The target is a DUF3846 domain-containing protein from Ruminococcus.

Target sequence: MKVLIETPEDSLSLENEVIKAVSEGAEHCFPLERLEEAVVITTDMGPFYDDMGLALRMDDGTAVFILSGHRDYDPFLFQQLSKSIEIDYEAIIQASACTDNKIFRIYKRD

Starting nanobody, numbered sequentially along the chain: QVQLQESGGGLVQAGGSLRLSCAASGSTISNLPSGWYRQAPGKQREFVAISYKSSSYYAGSVKGRFTISRDNAKNTVYLQMNSLEPEDTAVYYCNVQESITHYWGQGTQVTVSA

Co-folded model of the target and the binder:
Amino acid sequence: MKVLIETPEDSLSLENEVIKAVSEGAEHCFPLERLEEAVVITTDMGPFYDDMGLALRMDDGTAVFILSGHRDYDPFLFQQLSKSIEIDYEAIIQASACTDNKIFRIYKRD
Amino acid sequence: QVQLQESGGGLVQAGGSLRLSCAASGSTISNLPSGWYRQAPGKQREFVAISYKSSSYYAGSVKGRFTISRDNAKNTVYLQMNSLEPEDTAVYYCNVQESITHYWGQGTQVTVSA
């Protein structure tokens, strides 16, 4: 299943160790312990479109995706997720400078 | 325990510059993610910039205008703010991460007048 955080009405947060994603009016809740992997995906779409996004893969194959231009991207990544798991800041920075189609892993459950 | 003390805030006209300092004590921060957040009146605290090792990342609204840097001998992280705009008016907070623990300073006020 894919959960896309695209519009201003969509939202993503980490509340009480639960990832809460609202997409197309539907609420999806994932306990953080179900998070298997987080990656930043970059594209070559250029400066006129968001060229970076965060993908969260759950242990059942569900993916939650948020574009870097969405208002919840920075708060989720730097203020919420970072308080509960160790994210790879070097990978995040490399992704922000990338202009090619690439995947940068920032977290993997052991 | 890490204690953080910000300084360098003040009143500046639009287009002006300020340099913020965050002096850390209690632990060495040279290998810790260290950065800046800000909170404008009536708004939530927002990410501004973070430095880790020799690399840095910026919020889109400040990229190209703000520069984060370090002086490891002084256990200090800096934020150089250029081309300031009224929208940059906020209390600026230093943040240091040790694993999943976040340490915060008390904040320094930056006010940008039109």

All structures and binding effects here are model predictions, so experiments might show something different.

## Trial 1: Tyr52Ile/Ser55Phe

In the nanobody's CDR2 loop, Tyr52 rests against target Tyr89, and Ser55 against target Ile93. True or false: Tyr52Ile/Ser55Phe would favor binding.

False; it is predicted to strongly disfavor binding, and the starting sequence remains the working design. No reliable bound structure emerges, so neither substitution can be singled out.

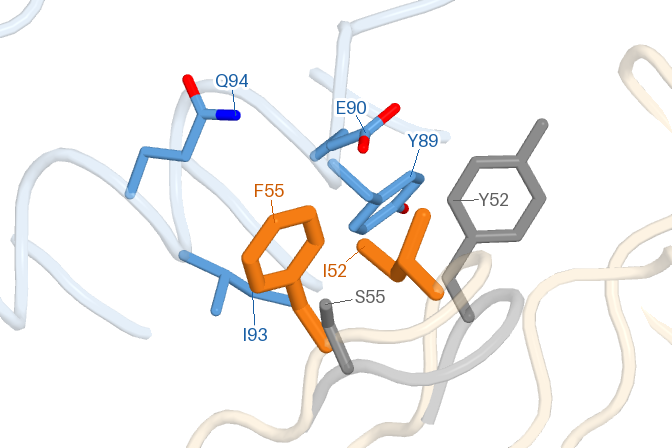
Tyr52Ile/Ser55Phe laid onto the starting pose near target Tyr89, Glu90 and Ile93, with old side chains gray, new ones orange and target residues blue. Here and below, any dashes link polar atoms that lie close in one sampled model; the discussion ignores those that don't recur across predictions.

## Trial 2: Ile50Val/Ser55Ala

Ile50, also in CDR2, touches target Tyr89, while Ser55 meets target Ile93. Does Ile50Val/Ser55Ala improve recognition of the target?

No; predicted recognition is essentially unaffected, and the pair is not kept. Both smaller residues hold their partners, and binder Tyr57 gains contact with target Met52. The trimmed methyl and hydroxyl groups seem dispensable.

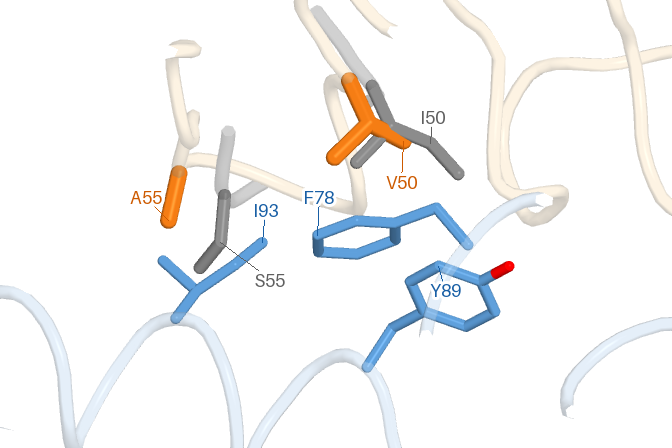
Ile50Val/Ser55Ala beside target Phe78, Tyr89 and Ile93.

## Trial 3: Tyr57Phe

CDR2's Tyr57 lies against target Phe78 and Ser96. Would Tyr57Phe, which removes only a hydroxyl, tighten or loosen the grip?

Loosen it, the model predicts, so tyrosine stays. Phenylalanine keeps both contacts and adds target Met52, while binder Ile100 loses target Ser84. The hydroxyl appears to matter, though the contacts don't show why.

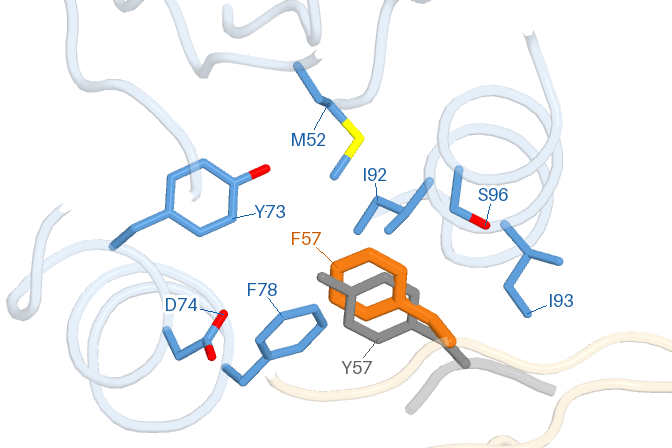
Tyr57Phe among target Met52, Asp74, Phe78 and Ser96.

## Trial 4: Ile50Phe/Ser99Lys

Ile50 sits against target Tyr89, and Ser99, in CDR3, hydrogen-bonds to target Glu86. True or false: Ile50Phe/Ser99Lys would favor binding.

False; computed binding is about the same, and the working design stands. Phe50 reaches target Phe78 and Ile93 as well as Tyr89, while Lys99 lies against Glu86 without the hydrogen bond. Extra hydrophobic contact may be offsetting a lost polar one, or neither may matter much.

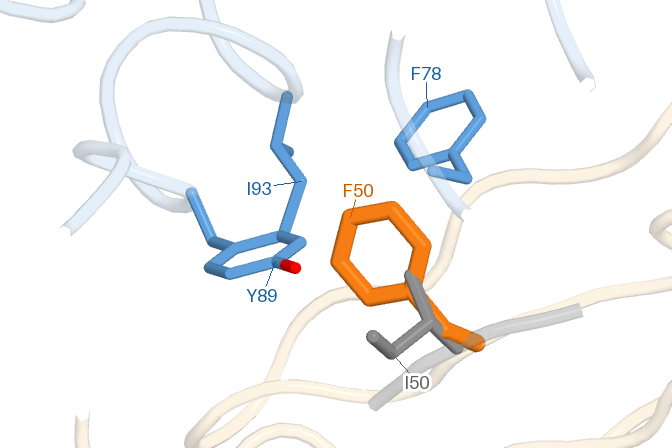
Ile50Phe beside target Phe78, Tyr89 and Ile93.

## Trial 5: Ser55Tyr/Ile100Thr

Ser55 touches target Ile93, and CDR3's Ile100 covers target Lys83, Ser84 and Ile85. Does Ser55Tyr/Ile100Thr improve recognition?

No, predicted recognition worsens, and the pair is dropped. The model cannot place this variant with confidence. Crowding by a ring at 55 is plausible, but this trial alone cannot separate the substitutions.

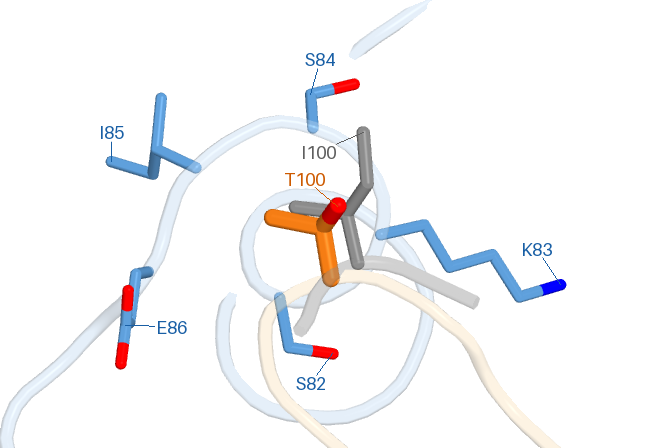
Ile100Thr near target Lys83, Ser84 and Ile85.

## Trial 6: Ile100Thr

Ile100 spans target Lys83 through Ile85, where a helix gives way to a loop. Would Ile100Thr alone tighten or loosen the grip?

Neither, by prediction, so isoleucine stays. Threonine gives up Ser84 but still touches Lys83 and Ile85, perhaps because it shares isoleucine's branched shape. That points to Tyr55 as the likelier problem in the previous trial.

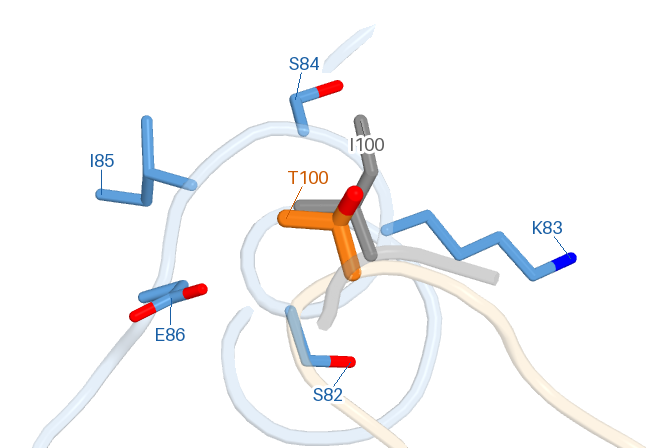
Ile100Thr alongside target Ser82 through Glu86.

## Trial 7: Tyr57Leu/Ile100Ser

Tyr57 contacts target Phe78 and Ser96, and Ile100 contacts target Lys83 through Ile85. True or false: Tyr57Leu/Ile100Ser would favor binding.

False; predicted binding falls sharply, and both are discarded. There is no dependable pose to inspect. Losing an aromatic ring in one loop and a branched side chain in the other may weaken two footholds at once.

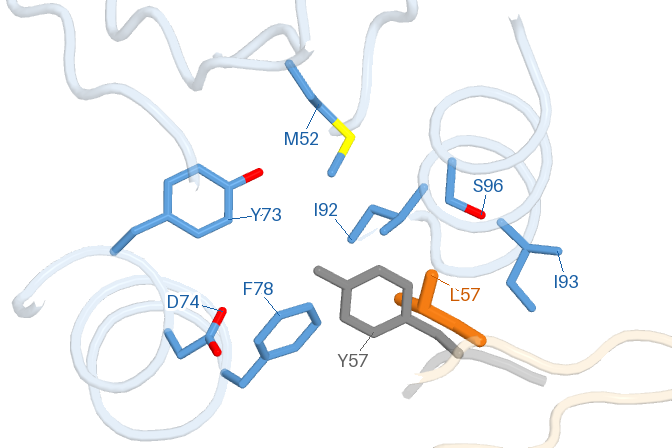
Tyr57Leu near target Met52, Phe78 and Ser96.

## Trial 8: Ser55Phe/Ile100Phe

Ser55 meets target Ile93, while Ile100 sits over target Lys83 through Ile85. Does placing a ring at each, with Ser55Phe/Ile100Phe, improve recognition?

No, modelled recognition worsens, leaving the working design unchanged. The binding geometry is again uncertain. Every variant so far with a ring at 55 has fared badly, which suggests limited room there and leaves the effect of Phe100 unresolved.

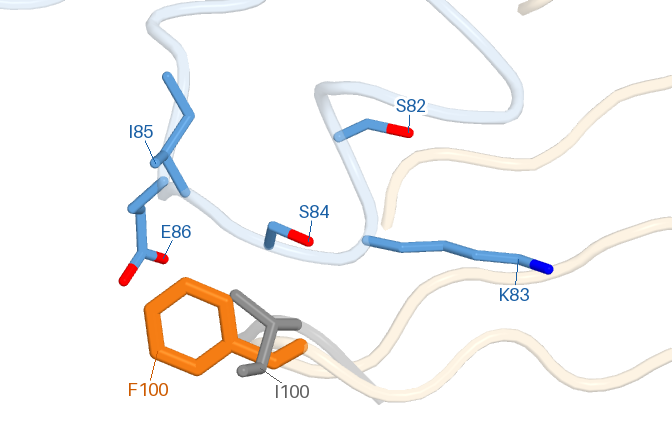
Ile100Phe near target Lys83, Ser84 and Ile85.

## Trial 9: Tyr57Phe/Ser99Arg

Tyr57 leans on target Phe78 and Ser96, and Ser99 hydrogen-bonds to target Glu86. Would Tyr57Phe/Ser99Arg tighten or loosen the grip?

The prediction is a looser grip, so neither is kept. Arginine could in principle pair with the glutamate, but no trustworthy complex emerges to show it. Tyr57Phe was unfavorable alone and may account for the decline.

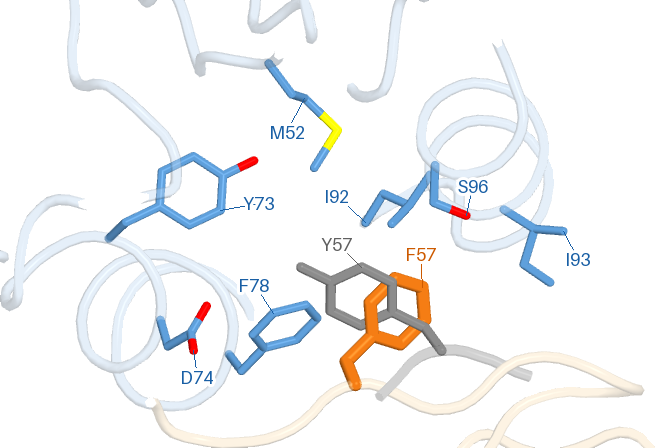
Tyr57Phe with target Asp74, Phe78 and Ser96 nearby.

## Trial 10: Gln97Phe

Gln97, in CDR3, both rests against target Tyr89 and hydrogen-bonds to it. True or false: Gln97Phe would favor binding.

False; it is expected to disfavor binding, and glutamine stays. The model finds no convincing placement. Phenylalanine's side chain cannot make that hydrogen bond, and its ring may fit poorly here.

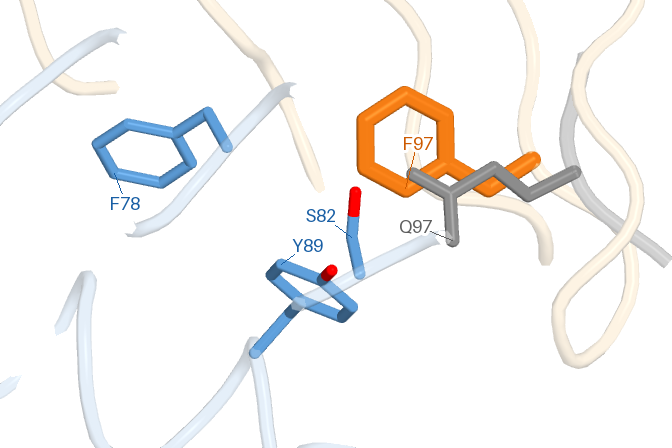
Gln97Phe near target Phe78, Ser82 and Tyr89.

## Trial 11: Tyr52Ala/Ser56Ala

Tyr52 touches target Tyr89, while its CDR2 neighbor Ser56 only grazes target Ile93. Does Tyr52Ala/Ser56Ala improve recognition?

Yes, predicted recognition improves, and this becomes the working design. Ala52 now contacts target Glu90, and Ala56 remains at the fringe. Binder Lys53 trades its salt bridge with Glu90 for a backbone hydrogen bond and close contact, while binder Tyr57 picks up target Met52. Removing the large ring may let CDR2 settle better against the helix, although neither substitution is tested alone.

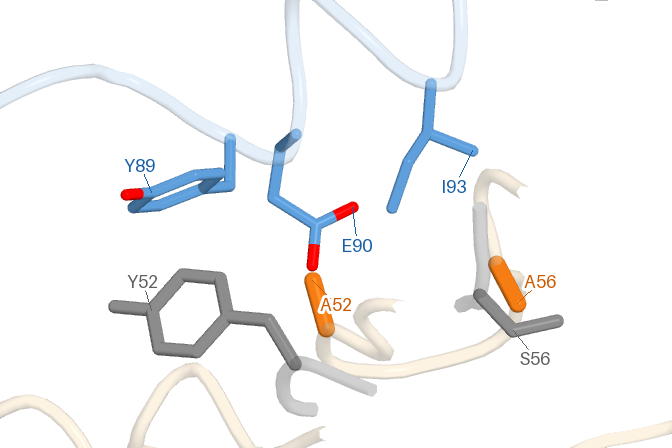
Tyr52Ala/Ser56Ala beside target Tyr89, Glu90 and Ile93.

## Trial 12: Ser99Lys/Ile100Thr

In the new working design, Ser99 only brushes target Glu86, while Ile100 still covers target Lys83 through Ile85. Would Ser99Lys/Ile100Thr tighten or loosen the grip?

Tighten it, according to the model, and both are carried forward. Lys99 lies along Glu86, where its positive charge may help, and Thr100 preserves isoleucine's contacts. Each appeared earlier in a neutral variant, so the gain may depend on their pairing or on the altered CDR2, which leaves Ser99 little to lose.

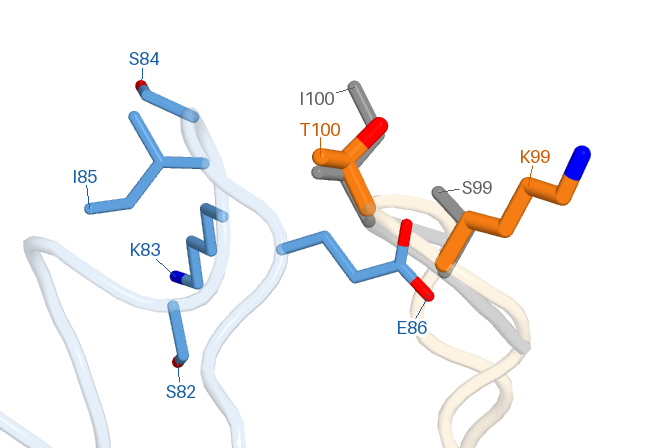
Ser99Lys/Ile100Thr alongside target Lys83 through Glu86.

## Trial 13: Thr100Ser

Thr100 now sits against target Lys83, Ser84 and Ile85. True or false: Thr100Ser, which removes a methyl group, would favor binding.

False; computed binding weakens, so threonine stays. Serine retains Ser84 and Ile85 but loses Lys83. Since isoleucine and threonine both reach that lysine, a branched side chain probably matters more here than a hydroxyl.

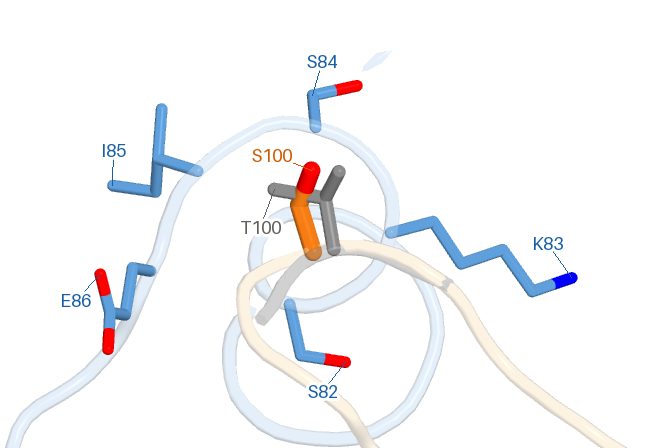
Thr100Ser beside target Lys83, Ser84 and Ile85.

## Trial 14: Lys53Arg/Thr100Gly

CDR2's Lys53 touches target Glu90 and forms a backbone hydrogen bond with it, while Thr100 covers target Lys83 through Ile85. Does Lys53Arg/Thr100Gly improve recognition?

No, predicted recognition becomes much worse, and the pair is rejected. Arg53 keeps only the backbone bond, and Gly100 merely skims target Glu86. Binder Lys99 loses Glu86 and binder His102 loses its hydrogen bond to target Ser82, although Tyr57 gains one to target Asp74. Without a side chain at 100, CDR3 probably loses its seating, but Arg53 may contribute too.

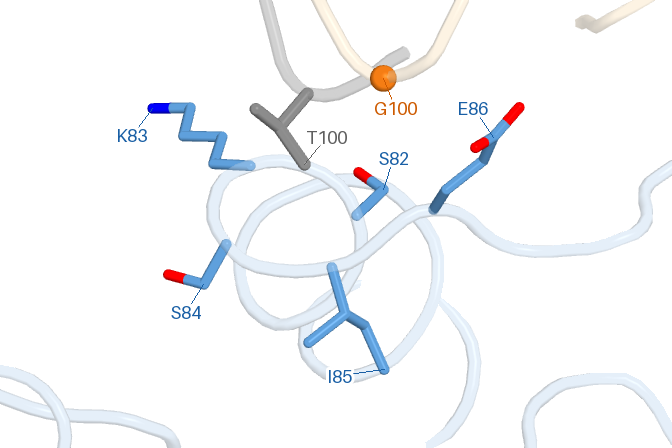
Thr100Gly near target Ser82 through Glu86.

## Trial 15: Tyr57Phe/Gln97Glu

Tyr57 contacts target Met52, Phe78 and Ser96, and Gln97 touches and hydrogen-bonds to target Tyr89. Would Tyr57Phe/Gln97Glu tighten or loosen the grip?

Loosen it considerably, the model says, so neither is adopted. Both new residues keep their partners, and binder Ser55 moves against target Ile93. However, hydrogen bonds vanish between binder Ser54 and target Glu90, and between binder His102 and target Ser82. A negative charge at the interface may compound the known cost of Phe57.

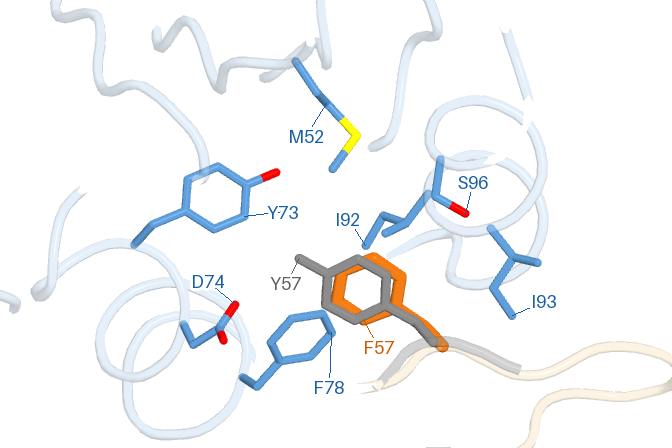
Tyr57Phe among target Met52, Phe78, Ile92 and Ser96.

## Trial 16: Lys53Glu/Ser55Arg

Lys53 has its contact and backbone hydrogen bond with target Glu90, while Ser55 only grazes target Ile93. True or false: Lys53Glu/Ser55Arg would favor binding.

False; it is predicted to disfavor binding and is set aside. Arg55 reaches Ile93, but Glu53 loses the bond and nearly all contact with Glu90. Repulsion between the glutamates is a plausible cause, as is renewed bulk at 55.

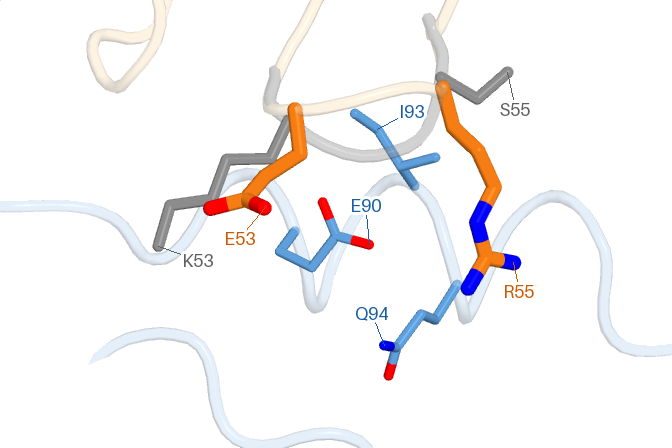
Lys53Glu/Ser55Arg near target Glu90, Ile93 and Gln94.

## Trial 17: Lys53Ser/Ala59Glu

Lys53 engages target Glu90, and Ala59, at the end of CDR2, makes marginal contact with target Asp74. Does Lys53Ser/Ala59Glu improve recognition?

No, modelled recognition worsens, and the working design stands. Ser53 keeps the backbone bond and adds a side-chain hydrogen bond to Glu90, but binder Ser54 loses its own. Glu59 also brings a negative charge close to Asp74. Either effect could explain the decline.

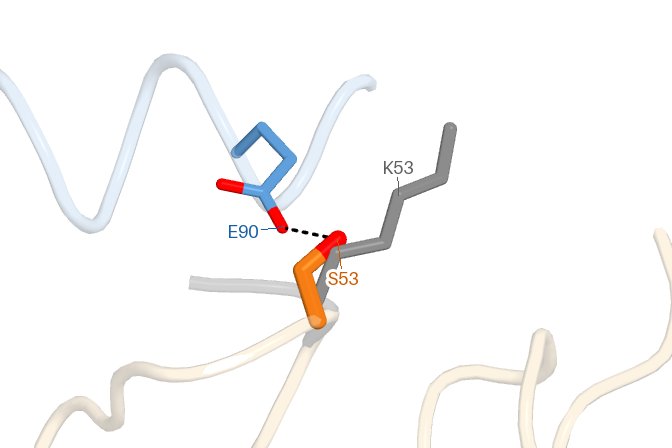
Lys53Ser beside target Glu90.

## Trial 18: Ser55Gly

Ser55 has only glancing contact with target Ile93. Would Ser55Gly tighten or loosen the grip?

Tighten it, by prediction, and glycine is kept. Gly55 also hardly meets Ile93, so its contacts don't explain the gain. Glycine may let the loop turn more comfortably, consistent with alanine being tolerated and every bulky replacement appearing in a poorer variant.

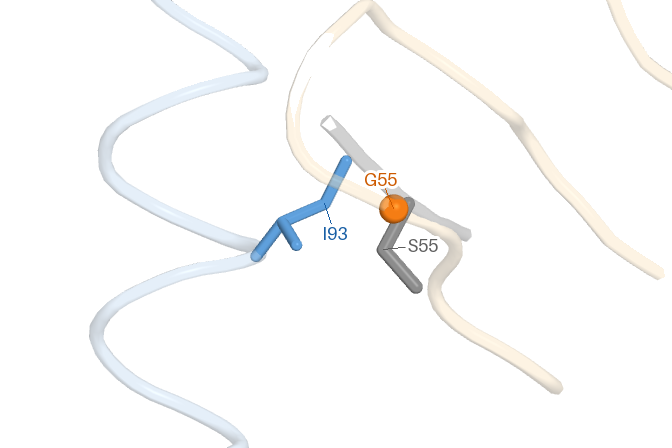
Ser55Gly beside target Ile93.

## What the target wants

The best design overall carries Tyr52Ala/Ser55Gly/Ser56Ala/Ser99Lys/Ile100Thr. It has a confidently modelled interface and is predicted to bind far better than the starting nanobody.

Final sequence: QVQLQESGGGLVQAGGSLRLSCAASGSTISNLPSGWYRQAPGKQREFVAISAKSGAYYAGSVKGRFTISRDNAKNTVYLQMNSLEPEDTAVYYCNVQEKTTHYWGQGTQVTVSA

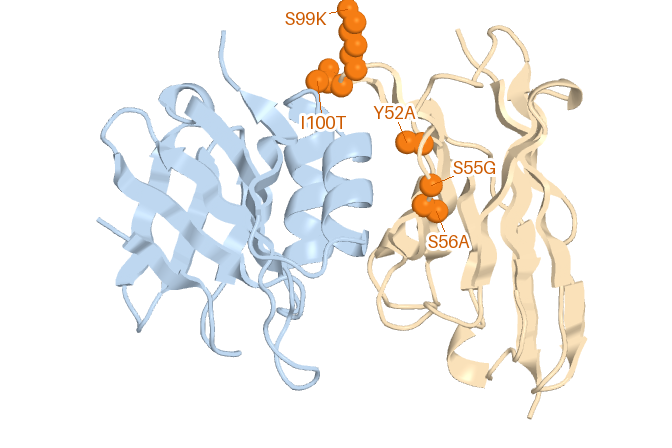
The final complex, with the target pale blue, the binder pale orange and side chains that differ from the start as orange spheres.

The predictions favor a compact CDR2 against the target helix bearing Glu90 and Ile93: glycine at 55, and alanines at 52 and 56, which were tested together. Binder Lys53 and Ser54 hydrogen-bond to Glu90. Position 57 prefers tyrosine, hydroxyl included, against target Met52, Phe78, Ile92 and Ser96.

Target Tyr89 is met by binder Pro33, Ile50 and Gln97. Position 50 seems tolerant of different hydrophobic side chains, while 97 does best with its neutral, hydrogen-bonding amide. Further along CDR3, the predictions favor lysine at 99 beside target Glu86, paired with a branched threonine at 100 over target Lys83 through Ile85. Binder His102 bonds to target Ser82, and framework residues Tyr37, Arg45 and Phe47 hold the target's Asp74, Phe78 and Gln79, though none of these was varied.

The computed results argue against bulk at 55, replacing Tyr57, a ring at 97, and shrinking 100 below threonine. More tentatively, they discourage acidic residues at 53, 59 and 97, the first two of which face acidic groups on the target.